Editing a minibinder against a MerR-type protein domain

The target is the HTH merR-type domain-containing protein from Propionimicrobium lymphophilum.

Target sequence: MAKLPERLDPDAPIFAVSVAAELAGMHAQTLRQYDRIGLVVPNRTKSGRRRYSPRDVNKLRLIQHLSQEEGVNLNGIRRIIEMSNQIDSLKKRNEELSELLEQVLARGDEHRVFTATVGGSIYRGRIRRDLLAIDR

Starting binder: DDEIAEFLEELKEVHEESGSDSEKIAKLLERLEEAIASGSTDIEAMYQLVFMIIFELFTHGNFDEEVKDRLEKVFDSAARELAAQ

The two are predicted to dock like this:
Amino acid sequence: MAKLPERLDPDAPIFAVSVAAELAGMHAQTLRQYDRIGLVVPNRTKSGRRRYSPRDVNKLRLIQHLSQEEGVNLNGIRRIIEMSNQIDSLKKRNEELSELLEQVLARGDEHRVFTATVGGSIYRGRIRRDLLAIDR
Amino acid sequence: DDEIAEFLEELKEVHEESGSDSEKIAKLLERLEEAIASGSTDIEAMYQLVFMIIFELFTHGNFDEEVKDRLEKVFDSAARELAAQ
């Protein structure tokens, strides 16, 4: 079960098209086609050269597997990739919210932190629920 | 230049510690070693090999956290050096 470690930036656009193709077991032409149809869209350098991230390579490997081993058609592959992209986005959003929450809790030792309200507001402080945790 | 040679040695050590018999990783290490020995001036190509080796090690490796930290340090250092090019 292969996955990138959490601290490595999986979105770093480091692999040239030929390298990403080699890692995914595909021809570079196939990667260019996937870019054109929006299936896997890499970043570009200032000179316009494609740069694939580790996450992109993993998606390419998933596509190769679904196509070659499981016989999933293009529509199925596209839907699976769309779901994978949504999961990636939600994980990134979750990480951002976790970092924000930790910042709030660290300041809570200084400013008292309370539960969020219906409107999504976060009250400062942690002395008493009834004093500062009044919801709106 | 000499940064890449240091990366190669660290990656070779990690590969040997993994006990992996991956022919892919061994070939990639050999390609990088040859590029360094030949005095290649294609710095970007050599860093591409470094990143490929790291990616394959993470993909096929079954490492503890200490080794994963070493690989992350190599990755971060290599990315920083390439960006400075």

Every structure and binding outcome described here is computed, not measured.

The first mutant combines V67M and E72N, and it comes out behind the starting design in the prediction. Binder position 67, in helix 4, makes no lasting target contact as valine or methionine. Glu72, on the same helix, lies against target Arg7 and forms a salt bridge with it, whereas Asn72 only grazes target Leu8. Binder Glu65 also loses its bridge to Arg7. The lost charge pairing may contribute, but the two edits are not separated. The starting design remains the current lead.

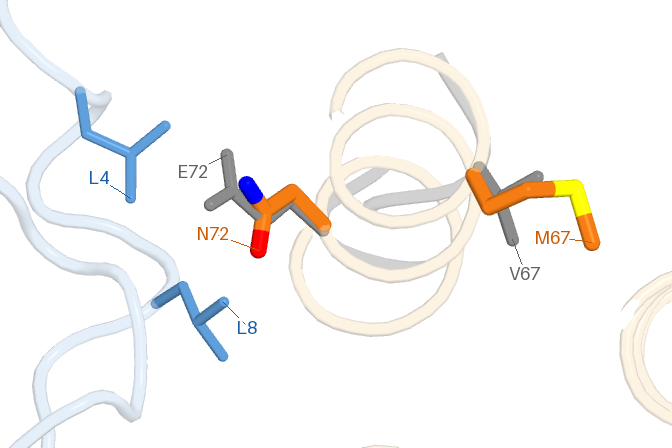
E72N and V67M near target Leu4 and Leu8, with the old binder laid onto the new pose, old side chains in gray, new ones in orange and target residues in blue. Only one of the repeated predictions is pictured each time, with dashes for its possible hydrogen bonds; the discussion ignores those that don't recur across predictions.

With Q48R, F51E and E56F, all in helix 3, predicted affinity falls sharply. The mutant has no reliable placement, so only the old contacts can be read. Binder Gln48 hydrogen-bonds to the backbone of target Ile14 and Ala16, Phe51 rests on target Ile14 and Phe15, and Glu56 pairs with target Arg61. Putting a charge against a nonpolar patch while removing polar anchors is plausibly costly.

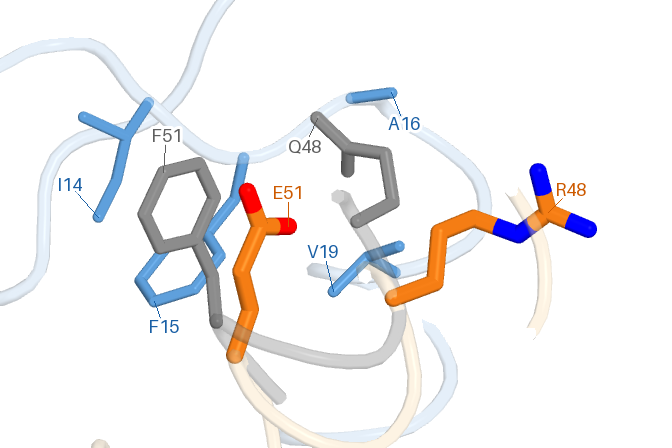
Q48R and F51E with target Ile14, Phe15, Ala16 and Val19.

The mutant carrying E44R, F58L and F75M is predicted to bind far worse, and its position on the target is uncertain. In the current lead, Glu44 forms a salt bridge with target Arg51, Phe58 covers target Pro5 and Leu8, and Phe75 covers target Leu8 and Ile14. Arginine could repel Arg51, and the other edits take away both aromatic rings around Leu8.

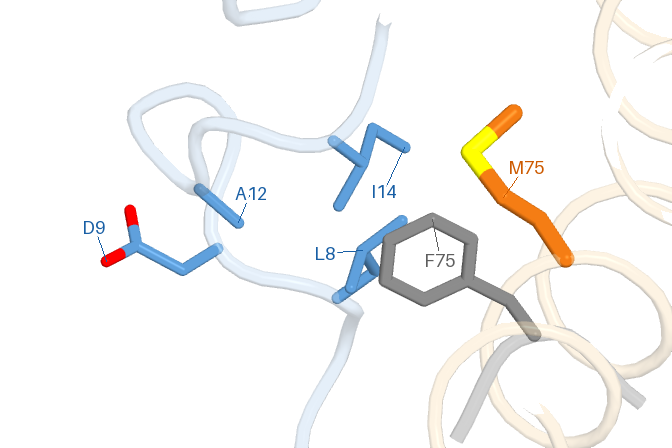
F75M with target Leu8, Asp9, Ala12 and Ile14.

Together, E44K and F58W are computed to be strongly unfavorable. Binder Lys44 loses the bridge to target Arg51 and finds no other partner. Trp58, in helix 3, retains target Leu8 but gives up Pro5, so the larger ring brings no extra coverage. Either the charge reversal or the altered ring shape could be responsible.

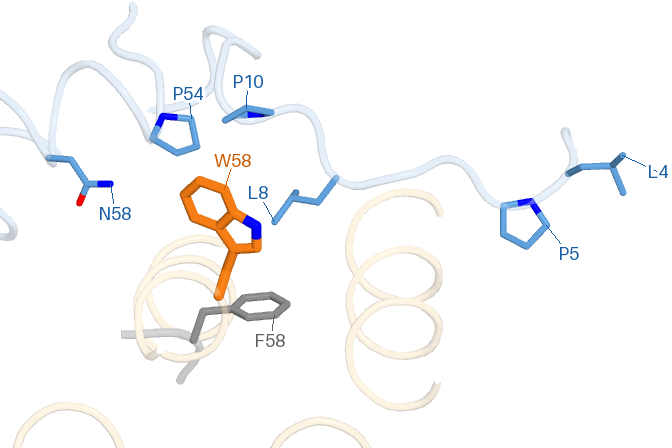
F58W with target Leu4, Pro5, Leu8, Pro10, Pro54 and Asn58.

R31N, F55M and E56Y are expected to reduce affinity greatly, and no dependable complex emerges. Binder Phe55, in helix 3, normally sits among target Phe15, Leu23, Pro54, Val57, Asn58 and Arg61, a largely nonpolar site that a flexible methionine may fill less well. The other edits remove the salt bridges from Arg31, in binder helix 2, to target Glu22 and from binder Glu56 to target Arg61.

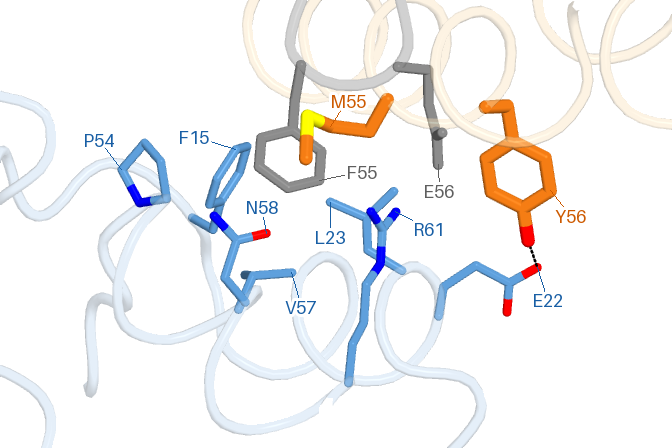
F55M and E56Y with target Phe15, Glu22, Leu23, Pro54, Val57, Asn58 and Arg61.

A mutant with F55Y, F58I and E72D comes out far behind in the prediction, without a well-defined binding mode. Tyrosine adds a hydroxyl to the closely surrounded ring at binder position 55, and isoleucine replaces the flat ring over target Pro5 and Leu8 with a branched chain. Aspartate keeps the charge that pairs with target Arg7 but shortens its reach. These edits are chemically modest, which suggests that exact shape matters here.

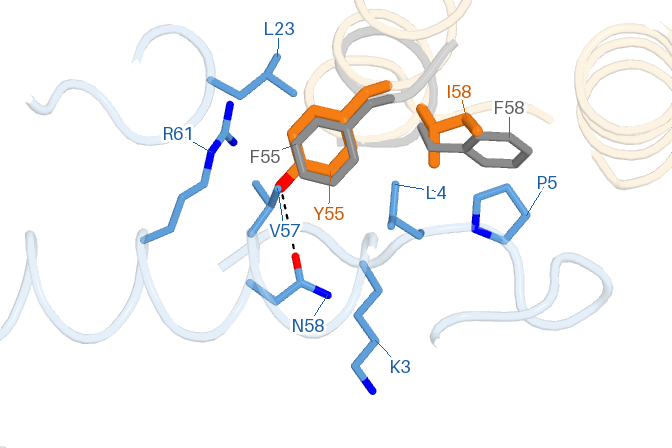
F55Y and F58I with target Lys3, Leu4, Pro5, Leu23, Val57, Asn58 and Arg61.

Predicted affinity falls with F51V, F58M and E72D. Binder Val51 still meets target Ile14 and Phe15, Met58 keeps Leu8 but loses Pro5, and Asp72 leaves Arg7 for Leu4. The whole binder shifts, bringing its Tyr47 and Val50 against target Leu4 and its Ile54 against Leu8. Meanwhile binder Glu44 loses target Arg51, and Gln48 loses both the Ala16 hydrogen bond and its contact with Val19. The new nonpolar contacts apparently do not repay these losses.

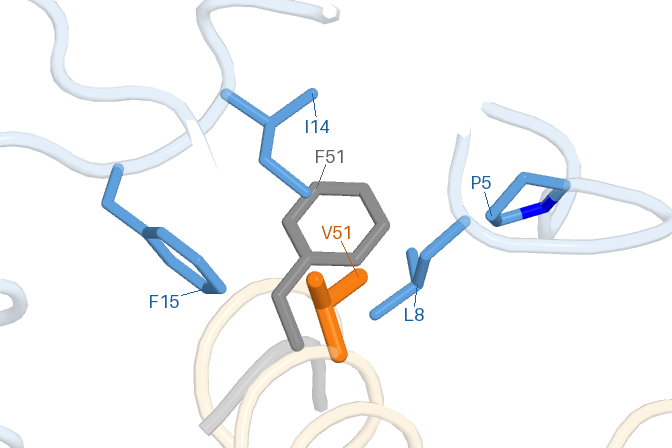
F51V with target Pro5, Leu8, Ile14 and Phe15.

The combination of M52Y, F55M and D69I is computed to be very unfavorable, leaving the docking unresolved. Met52, in binder helix 3, lies along target Val19, Glu22 and Leu23, where a rigid tyrosine may fit poorly. The mutant also gives up the Phe55 ring and the salt bridge from Asp69, in helix 4, to target Arg7, so no single cause stands out.

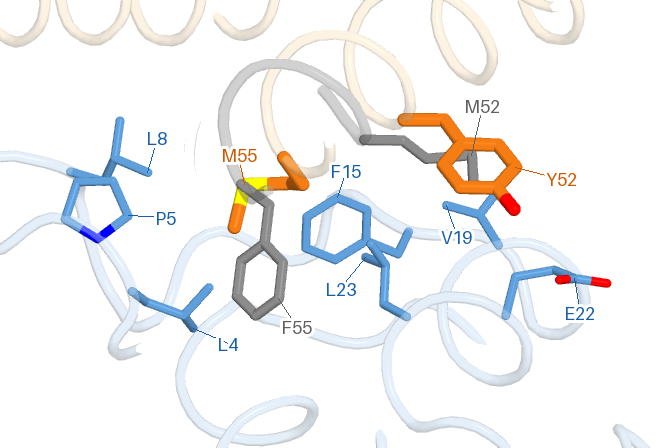
F55M and M52Y with target Leu4, Pro5, Leu8, Phe15, Val19, Glu22 and Leu23.

With F51L and T59Q, the binder is predicted to bind better. Leu51 keeps the contacts with target Ile14 and Phe15, so this patch does not seem to require an aromatic ring. Further along helix 3, Thr59 rests on target Ala2, while Gln59 only brushes Ala2, Asn58 and Arg61. Leucine may fit more comfortably, but the contacts do not clearly explain the gain. Both edits are carried forward in what is now the current lead.

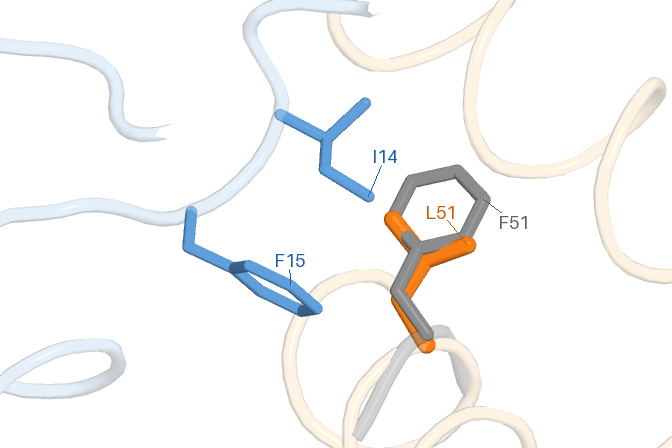
F51L with target Ile14 and Phe15.

Adding F55H and E56V is expected to reduce affinity severely, and the model cannot settle on a complex. Histidine puts a smaller, polar ring where binder Phe55 meets target Phe15, Leu23, Pro54, Val57 and Asn58. Valine cannot reproduce the salt bridge from Glu56 to target Arg61, and it is less suited to a helix. Either change could undermine this part of the interface.

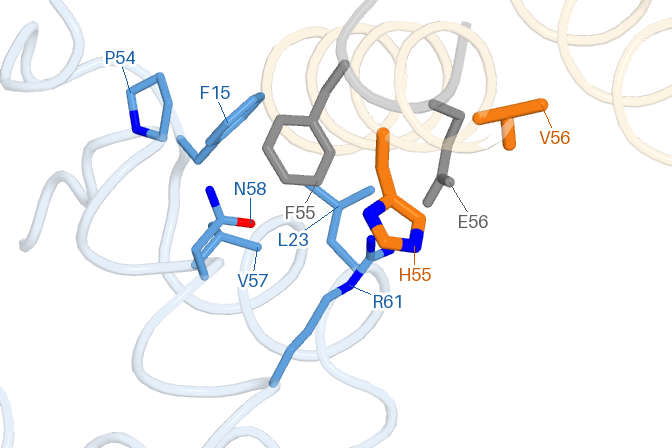
F55H and E56V, laid onto the earlier design's pose, with target Phe15, Leu23, Pro54, Val57, Asn58 and Arg61.

E44S with F75W leaves predicted affinity about unchanged. Binder Ser44 loses the bridge to target Arg51, while Trp75 keeps target Leu8 and Ile14 and also reaches Pro54. A loss and a gain may cancel, or both may be small. The bridge is at least dispensable in this combination, and position 75 has room for a larger ring. Neither edit is kept.

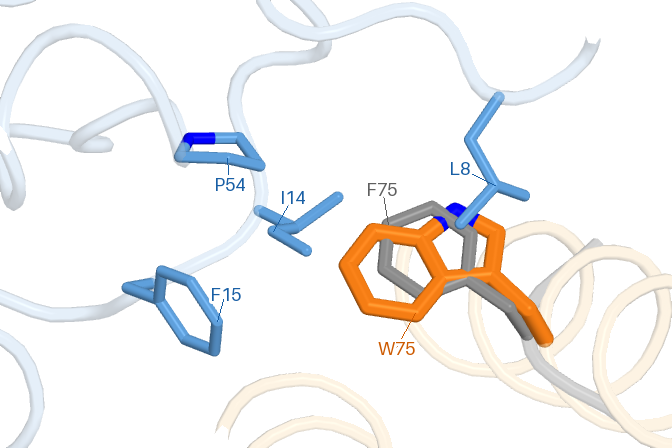
F75W with target Leu8, Ile14, Phe15 and Pro54.

For R31H, E56I and F75N, the prediction puts the mutant well behind the current lead and offers no trustworthy placement. The first two edits remove the binder's charged partners for target Glu22 and Arg61. The third sets a small polar amide where Phe75 covers target Leu8 and Ile14, probably a poor match for those nonpolar side chains.

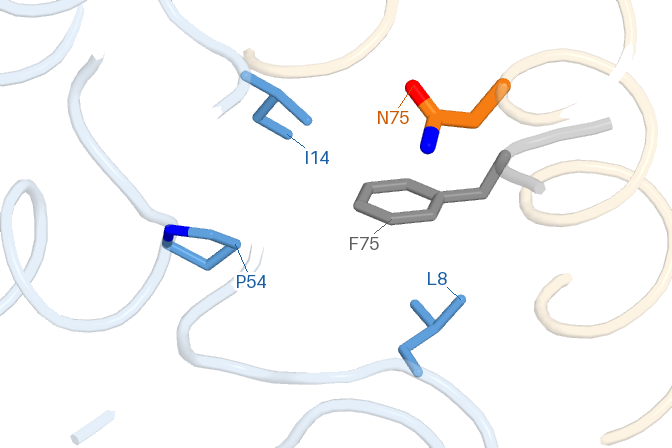
F75N, laid onto the earlier design's pose, with target Leu8, Ile14 and Pro54.

Predicted affinity rises with E23P, E72N and L82V. Binder Asn72 gives up the salt bridge to target Arg7 but stays against that residue and hydrogen-bonds to the backbone of Leu8. Val82, in helix 4, touches target Ile14 as leucine did, and position 23, early in helix 2, has no persistent contact before or after. The hydrogen bond may help. It is absent from the first mutant, which also carries E72N, so the value of asparagine seems to depend on the surrounding sequence. All three edits join the current lead.

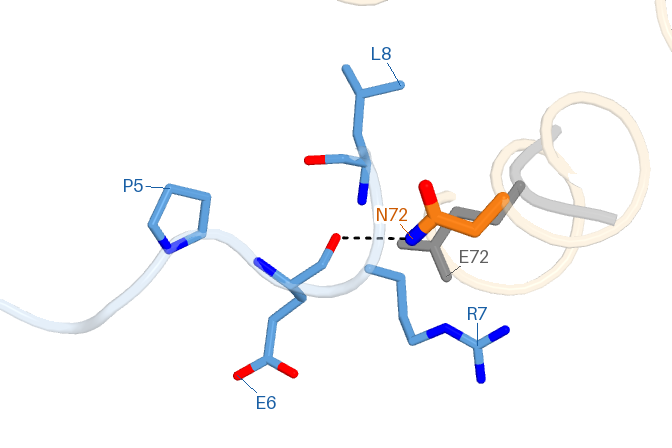
E72N with target Pro5, Glu6, Arg7 and Leu8.

The mutant with E44K, M52R and E65L is predicted to bind much worse, with no convincing arrangement on the target. Binder Lys44 again brings a positive charge to the position facing target Arg51. Arg52 replaces the methionine lying on target Val19, Glu22 and Leu23, and although Glu22 offers an opposite charge, the other two favor a nonpolar neighbor. Binder Glu65 only skims target Glu6 in the current lead, so it has little direct contact to lose.

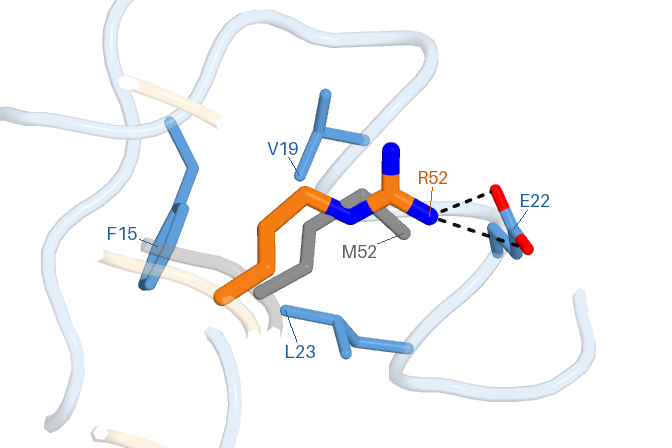
M52R with target Phe15, Val19, Glu22 and Leu23.

F63L, K68R and A83Q together are expected to enhance affinity. Binder loop position 63 stays out of regular contact with the target. In helix 4, Arg68 makes a faint new contact with target Glu6, Gln83 reaches target Ile14 where alanine did not, and the unchanged Phe75 gains target Asp9. Wider coverage of this target loop may account for the gain, though no edit is isolated. This mutant becomes the current lead.

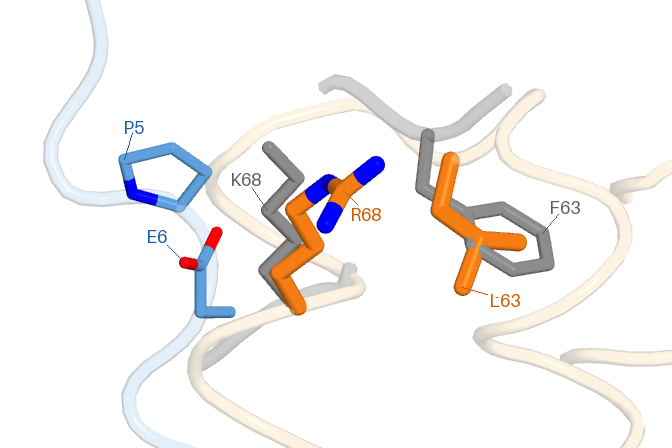
K68R and F63L with target Pro5 and Glu6.

S22N and T41D are computed to be roughly neutral. Both sit in binder loops, and neither position holds a contact with the target before or after. A hydrogen bond appears between binder Gln59 and target Asn58 without a clear predicted benefit, and the current lead stays as it is.

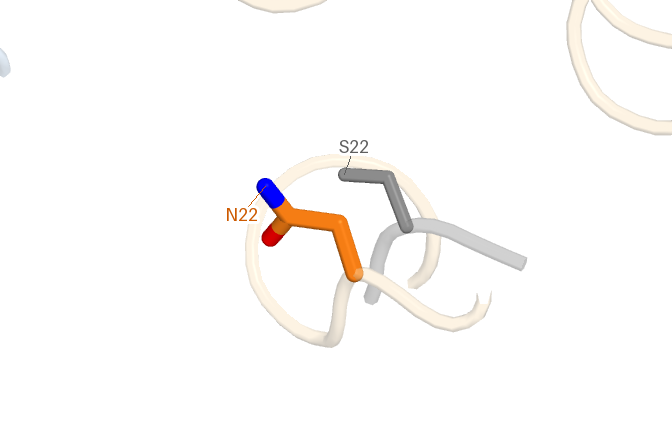
S22N, with no target residue close enough to be drawn.

The best design overall carries E23P, F51L, T59Q, F63L, K68R, E72N, L82V and A83Q. It is predicted to bind far better than the starting design, and its interface is modelled with confidence.

Final binder: DDEIAEFLEELKEVHEESGSDSPKIAKLLERLEEAIASGSTDIEAMYQLVLMIIFELFQHGNLDEEVRDRLNKVFDSAAREVQAQ

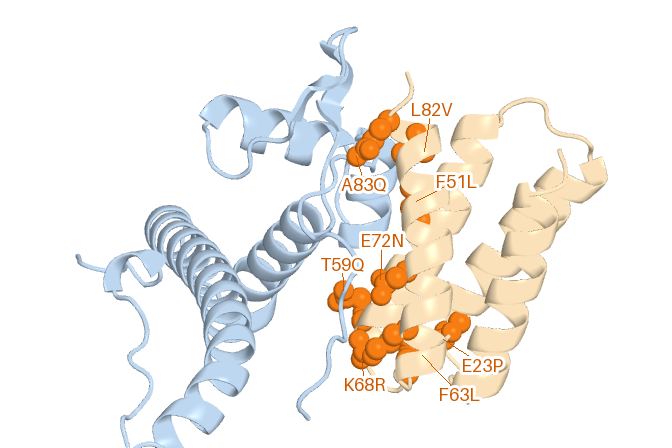
The whole final complex, with the target in pale blue, the binder in pale orange and side chains that differ from the start as orange spheres.

The predictions favor a binder that covers the target's nonpolar patches with helices 3 and 4. In helix 3, they favor phenylalanine at 55 in the site lined by target Phe15, Leu23, Pro54 and Val57, and phenylalanine at 58 over Leu8. A flexible methionine at 52 suits target Val19 and Leu23, and leucine at 51 suits Ile14 and Phe15. In helix 4, position 75 appears to need a large aromatic ring over target Leu8 and Ile14, with Val82 and Gln83 extending the cover of Ile14.

Around this core, the favored design has amides that bond to the target backbone: Gln48 to Ile14 and Ala16 and, in the right context, Asn72 to Leu8. It also keeps complementary charges, with binder Arg31 facing target Glu22, Glu56 facing Arg61 and, less critically, Glu44 facing Arg51.

The predictions argue against replacing binder Phe55 or Phe58, putting charged or small polar side chains at 51, 52 or 75, making position 44 positive, or trading Glu56 for an uncharged, hydrophobic residue. Every mutant changes several positions at once, so these preferences are inferred from combinations.